Researcher: The target is the UPF0102 protein SAMN02745691_00012 from Eubacteriales. Its site spans a helix, the following loop and a strand, and the binder is a nanobody, numbered sequentially rather than by an antibody scheme.

Target: MNKRQTGAQFEKITAEFLMEQGYTILEMNYRCRTGEIDIVAKEDGYICFVEVKYRNGTDYGFPAEAIGGRKRLTIFNTARHFLLTHGYQDETPARFDAVLILGKELELIRNAYGGFQG

Starting nanobody: QVQLVESGGGLVQPGGSLRLSCAASGSISDDSIMGWYRQAPGKQRELVAHILDEDSPYYADSVKGRFTISRDNAKNTVYLQMNSLKPEDTAVYYCNEATLILDPDEGRVRITYNSWGQGTQVTVSS

Structure prediction before any mutation:
Amino acid sequence: MNKRQTGAQFEKITAEFLMEQGYTILEMNYRCRTGEIDIVAKEDGYICFVEVKYRNGTDYGFPAEAIGGRKRLTIFNTARHFLLTHGYQDETPARFDAVLILGKELELIRNAYGGFQG
Amino acid sequence: QVQLVESGGGLVQPGGSLRLSCAASGSISDDSIMGWYRQAPGKQRELVAHILDEDSPYYADSVKGRFTISRDNAKNTVYLQMNSLKPEDTAVYYCNEATLILDPDEGRVRITYNSWGQGTQVTVSS
């Protein structure tokens, strides 16, 4: 008998939310040796690498740009792996987005890792 | 910057096989993308296959299922096993080392092609 997983439920809700925002979902839970990306999608001509962050209760205080450098590097390396294994070429538009979940509310942040160099 | 030298090309009949090798003059970084490209007369150079690590090959649709890329970092060598060769596979084959960088401020993929080999001719007689 399988229990429902809270993470899996949120990922499904997030994917539906993104599709309402105009995203086309390409892959869920992409994994390679360097890490994992929660959602890979396409929107406005960009290949979008989306991280889903769940925040408990009153713990609002973490802007998306405060994600640590090692986490950013892991995400960038995993995105590189995806692009190479799917044949994307030089000059392909690509972007890193985030969806923040506080309770049942979802917030989309486009280009959440601006200013980070890999 | 490493130097890359291809070998293993030649003349083969349709349906035949060849194995190309690309020897690097020095260590190949674990982060390097190693690739095989080909250029037929009068056409632009096109990607055949590339590989980041042993589990991450990519193949052009025209060769998928027939060609296999592999890399042996201990020997600083990249291989292309070509099976079921067809006349349309006739080309000069080039080995390449490249790096992919994602820059979120630029919003695009940037690929730097660091090194190319001299090429090796593959001819599949009709």

Modeller: All structures and outcomes here are computed, not measured. Initially, the binder's I33, H50, L52 and L100 gather around L84 on the target's helix, while CDR3 makes backbone hydrogen bonds along the target's loop and strand.

Researcher: What do D55E and Y58S, both in CDR2, do to the interaction?

Modeller: They are predicted to loosen it greatly. D55 forms a salt bridge with target R33, and Y58 lies against target T85, H86 and G87 at the helix's end. The variant cannot be placed reliably, and neither mutation can be blamed alone.

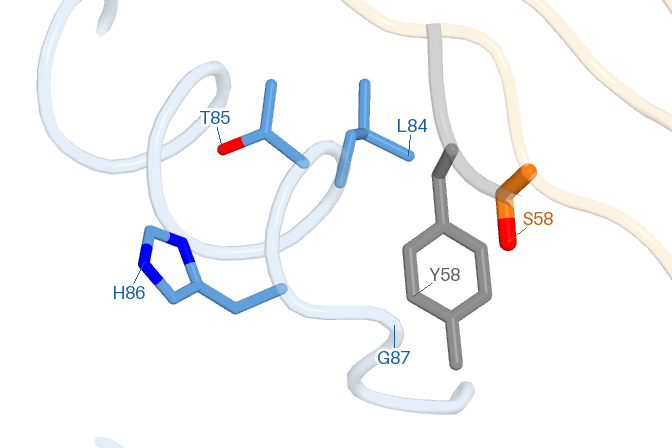
Binder mutation Y58S, with the old side chain gray, the new one orange and target residues L84 to G87 blue. Dashes in these pictures mark polar contacts in a single prediction; the text follows the consensus of the predictions, so the two can differ.

Researcher: Is a variant with Y58V and L100I worth pursuing?

Modeller: No, it is predicted to bind far worse than the start. CDR3's L100 normally rests on target R80, L83 and L84. Both replacements branch close to the backbone, which might spoil the fit, but no dependable binding arrangement emerges to inspect.

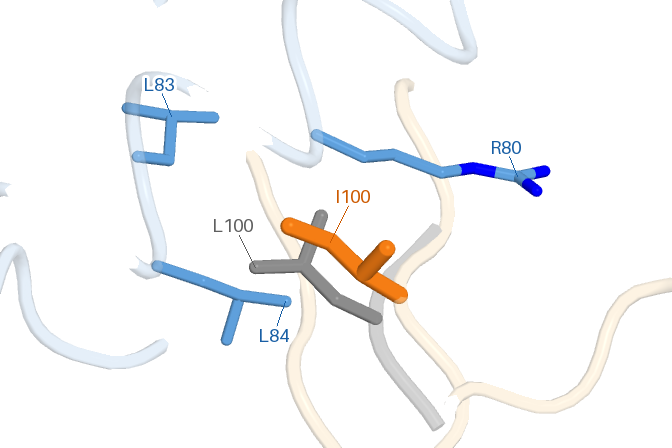
Binder mutation L100I with target R80, L83 and L84.

Researcher: Which way does affinity move with V109L in CDR3?

Modeller: Downward, in the prediction. Like valine, leucine contacts target L83 and T92 and makes backbone hydrogen bonds to E91 and T92. Elsewhere, binder D53 gains a salt bridge with target R33, while binder P104 loses target Y113. The extra bulk may nudge the loop.

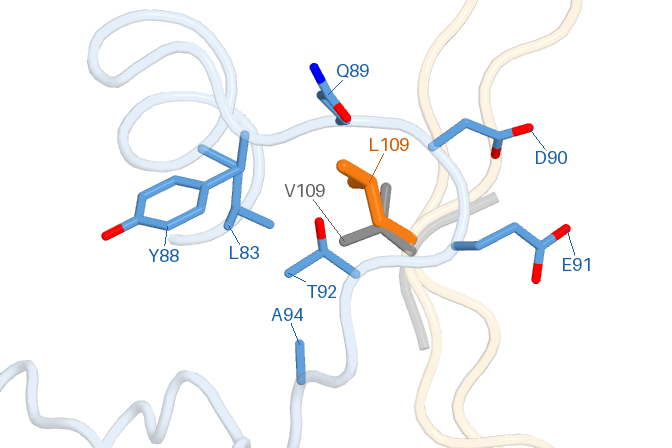
Binder mutation V109L with target L83, E91 and T92.

Researcher: How does Y58H affect binding strength?

Modeller: Predicted strength is about the same, so the start remains the best design so far. Histidine keeps contact with target G87 but gives up T85 and H86. Its flat aromatic ring may be an adequate substitute for tyrosine's.

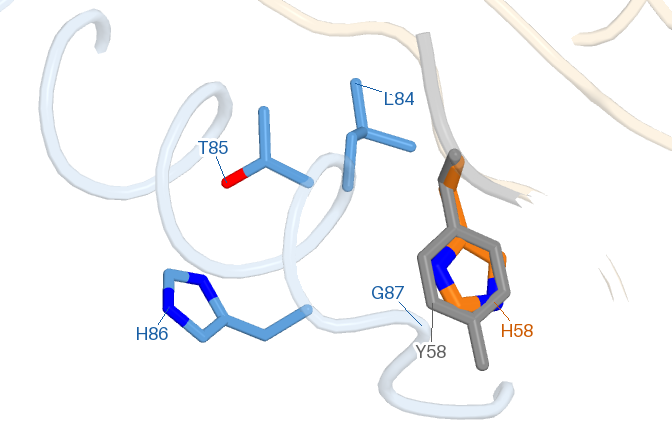
Binder mutation Y58H with target L84 to G87.

Researcher: What does I33V in CDR1 do to the interaction?

Modeller: It tightens the modelled interaction, giving a new best design so far. Valine, one carbon smaller, still sits against target L84, while binder P104 loses target Y113. These contacts do not explain the gain.

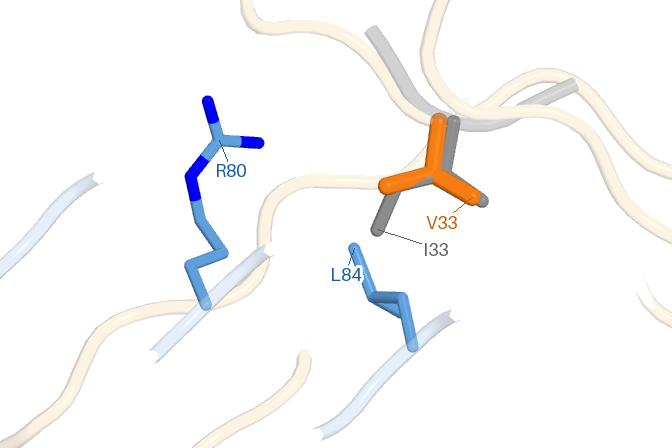
Binder mutation I33V with target R80 and L84.

Researcher: With V33 in place, is V109L worth pursuing?

Modeller: No, it is expected to bind worse. Leucine retains valine's contacts, but binder L100 loses target L83 and binder I111 loses target Q89. The larger side chain may displace its neighbours.

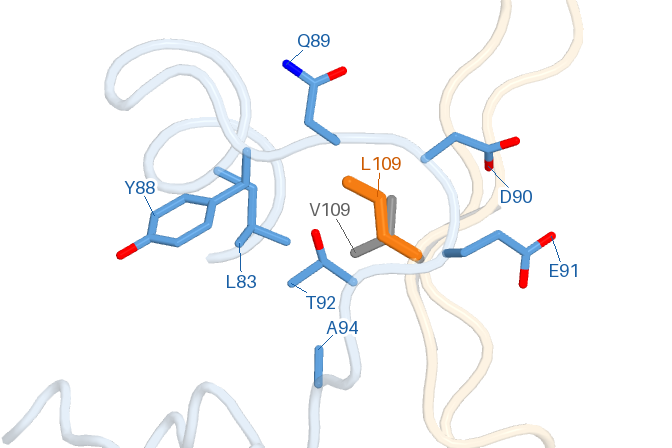
Binder mutation V109L with target L83, Q89 and T92.

Researcher: Where does affinity go with Y58V as the only new mutation?

Modeller: Sharply downward, by prediction, with no reliable placement on the target. This isolates position 58: a short, branched side chain apparently cannot replace the ring lying across target T85, H86 and G87.

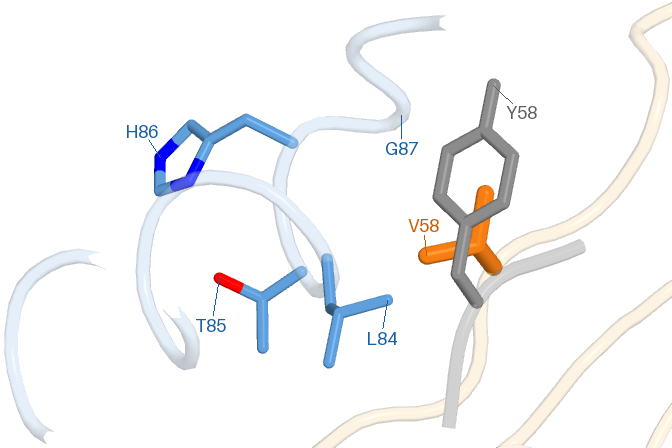
Binder mutation Y58V with target L84 to G87.

Researcher: What is the impact of D31L and R110K together?

Modeller: Computed binding strength increases, and both are carried forward. In CDR1, D31 has a salt bridge and a backbone hydrogen bond with target R80, whereas leucine only grazes N77 and R80. In CDR3, R110 brushes target D90 and E91, and lysine just D90. The salt bridge seems dispensable, but the contacts reveal neither why the pair helps nor which mutation matters.

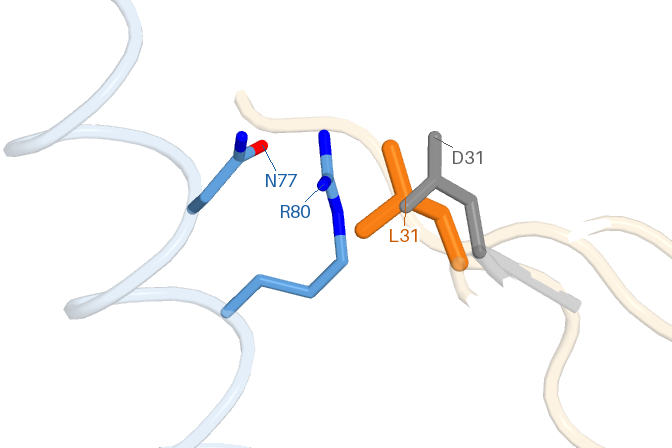
Binder mutation D31L with target N77 and R80.

Researcher: What does V109L do to the interaction on this background?

Modeller: It loosens the predicted interaction greatly. Position 109 keeps its contacts and binder L31 gains a backbone hydrogen bond to target R80, but binder L100 again loses target L83. Crowding is plausible, though the size of the drop is unexplained.

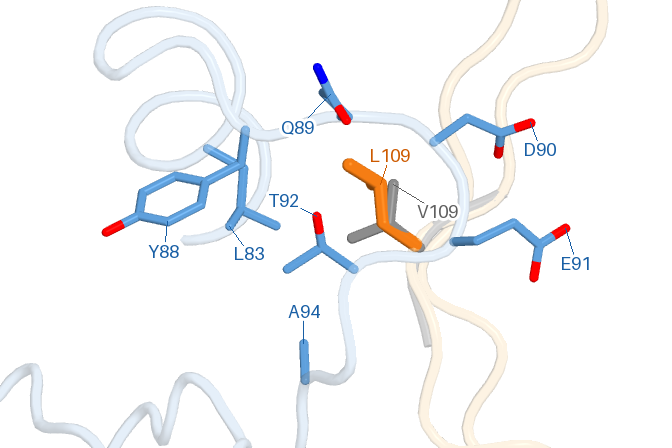
Binder mutation V109L with target L83 and Y88 to T92.

Researcher: Is the Y58N variant worth pursuing?

Modeller: No, its predicted binding is far worse. Asparagine trades the ring's packing for a hydrogen bond to the backbone of target L84. Binder E54 gains a salt bridge with target R33, but binder S56 loses its hydrogen bond to target H81, and binder L100 loses target L83. The new polar contacts apparently cannot compensate.

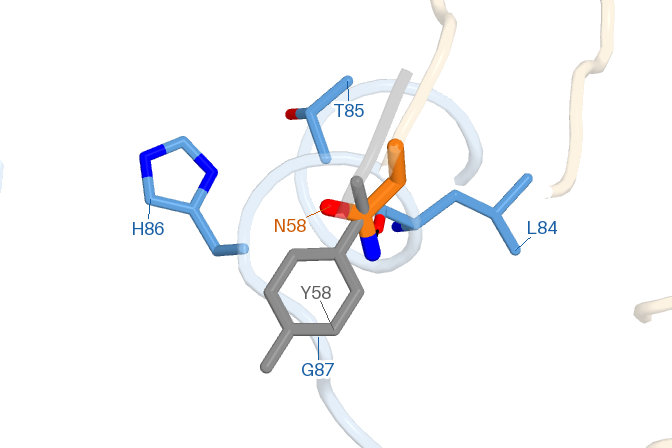
Binder mutation Y58N with target L84 to G87.

Researcher: Which direction does affinity take with L100Y?

Modeller: Predicted affinity falls. Tyrosine keeps the backbone hydrogen bond to target R80 and the packing against L83 and L84, and adds a hydrogen bond to the backbone of target Y88. However, it no longer packs against R80, so leucine may fit this helix face better.

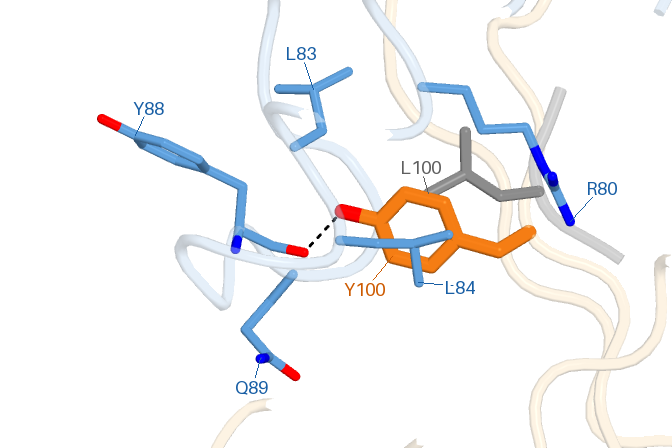
Binder mutation L100Y with target R80, L83, L84 and Y88.

Researcher: How does G107N in CDR3 affect binding strength?

Modeller: Modelled strength increases, and N107 joins the best design so far. The backbone hydrogen bond with target A94 remains, and the new side chain reaches target Y46. It probably helps by covering surface that glycine cannot.

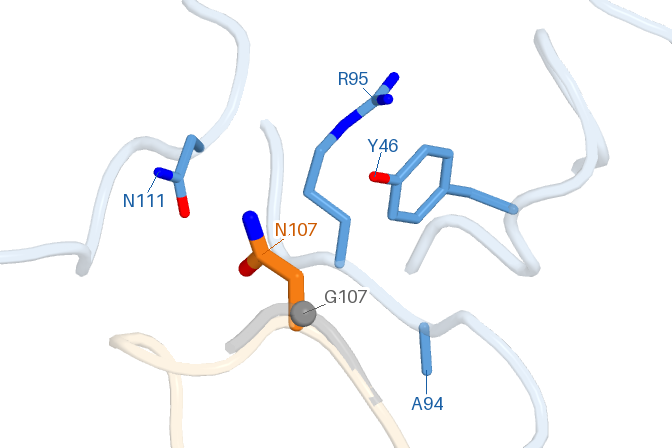
Binder mutation G107N with target Y46, A94, R95 and N111.

Researcher: What do L102I and P104L do to the interaction?

Modeller: They are predicted to tighten it, and both are kept. Position 102 retains target L83 and F96 while exchanging A79 for F49 and A94. Position 104 keeps target F76 and adds F96. Binder N107 gains a hydrogen bond to target N111, while binder D105 loses one to the backbone of target G115. Fuller coverage of the hydrophobic patch may explain the gain, which cannot be assigned to either mutation alone.

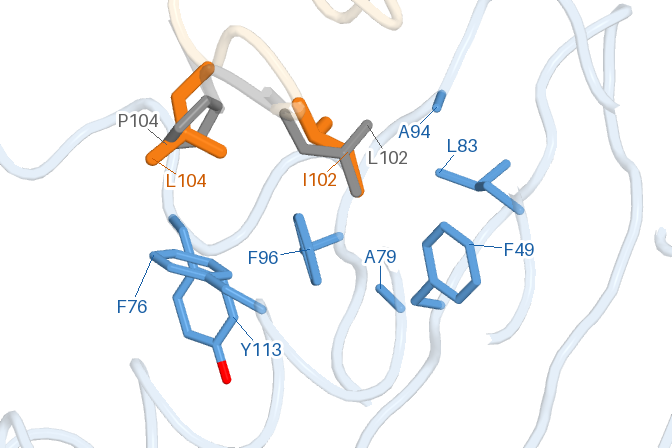
Binder mutations L102I and P104L with target F49, F76, L83, A94 and F96.

Researcher: Is N107Q worth pursuing?

Modeller: Not for binding, which is predicted to be about unchanged, so N107 stays. Glutamine preserves the contacts with target Y46, R95 and A94, and rests against target N111 instead of hydrogen bonding to it. Either amide seems to suit.

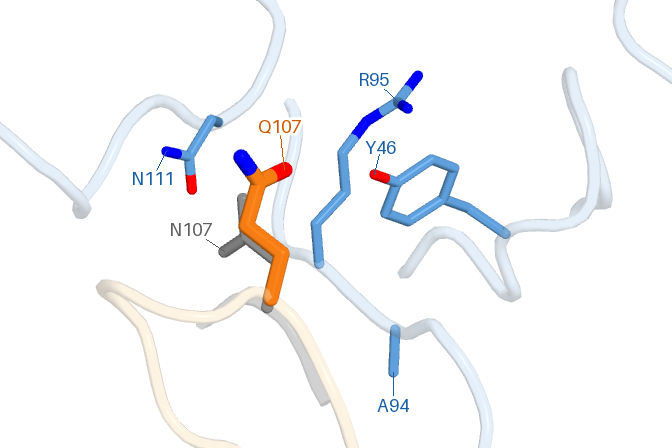
Binder mutation N107Q with target Y46, A94, R95 and N111.

Researcher: Which way does affinity move with Y58R?

Modeller: Steeply downward, as modelled. Arginine reaches target T85 and G87 but not H86, and binder H50 loses its hydrogen bond to the backbone of target L84. Histidine also misses H86 without penalty, so the likelier problem is a long, charged chain replacing an aromatic ring.

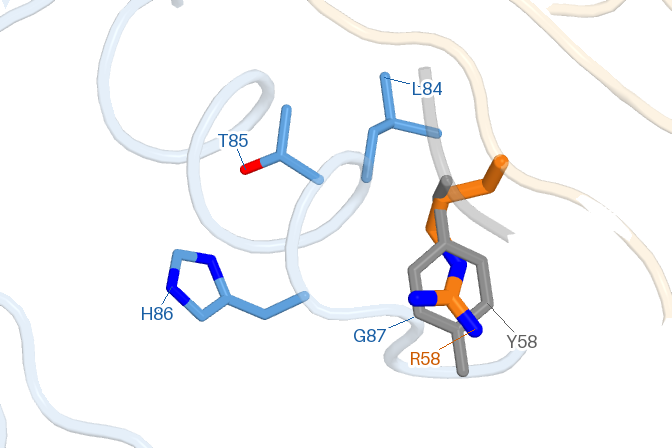
Binder mutation Y58R with target L84 to G87.

Researcher: Which design is best overall?

Modeller: The one carrying D31L, I33V, L102I, P104L, G107N and R110K. It is predicted to bind far better than the start, with a confidently modelled interface.

Final nanobody: QVQLVESGGGLVQPGGSLRLSCAASGSISDLSVMGWYRQAPGKQRELVAHILDEDSPYYADSVKGRFTISRDNAKNTVYLQMNSLKPEDTAVYYCNEATLIIDLDENRVKITYNSWGQGTQVTVSS

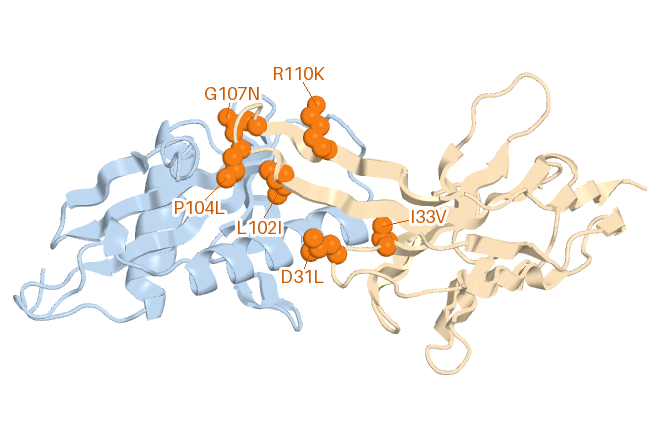
The final complex, with the target pale blue, the binder pale orange and side chains that differ from the start as orange spheres.

Researcher: What does this target want from a binder?

Modeller: The predictions favor aliphatic side chains on its hydrophobic surface: binder V33 and L100 around target L84, alongside the unchanged H50 and L52, and the binder pair I102 and L104 against target F49, F76 and F96. Binder positions 107 and 109 supply backbone hydrogen bonds, with an amide side chain favored at 107 and compact valine at 109. Binder position 58 needs an aromatic ring, tyrosine or histidine, at the end of the target's helix. The binder's L31 and K110 are supported only as a pair. Avoid valine, asparagine or arginine at 58, tyrosine at 100 and leucine at 109, even where they bring a new hydrogen bond or salt bridge.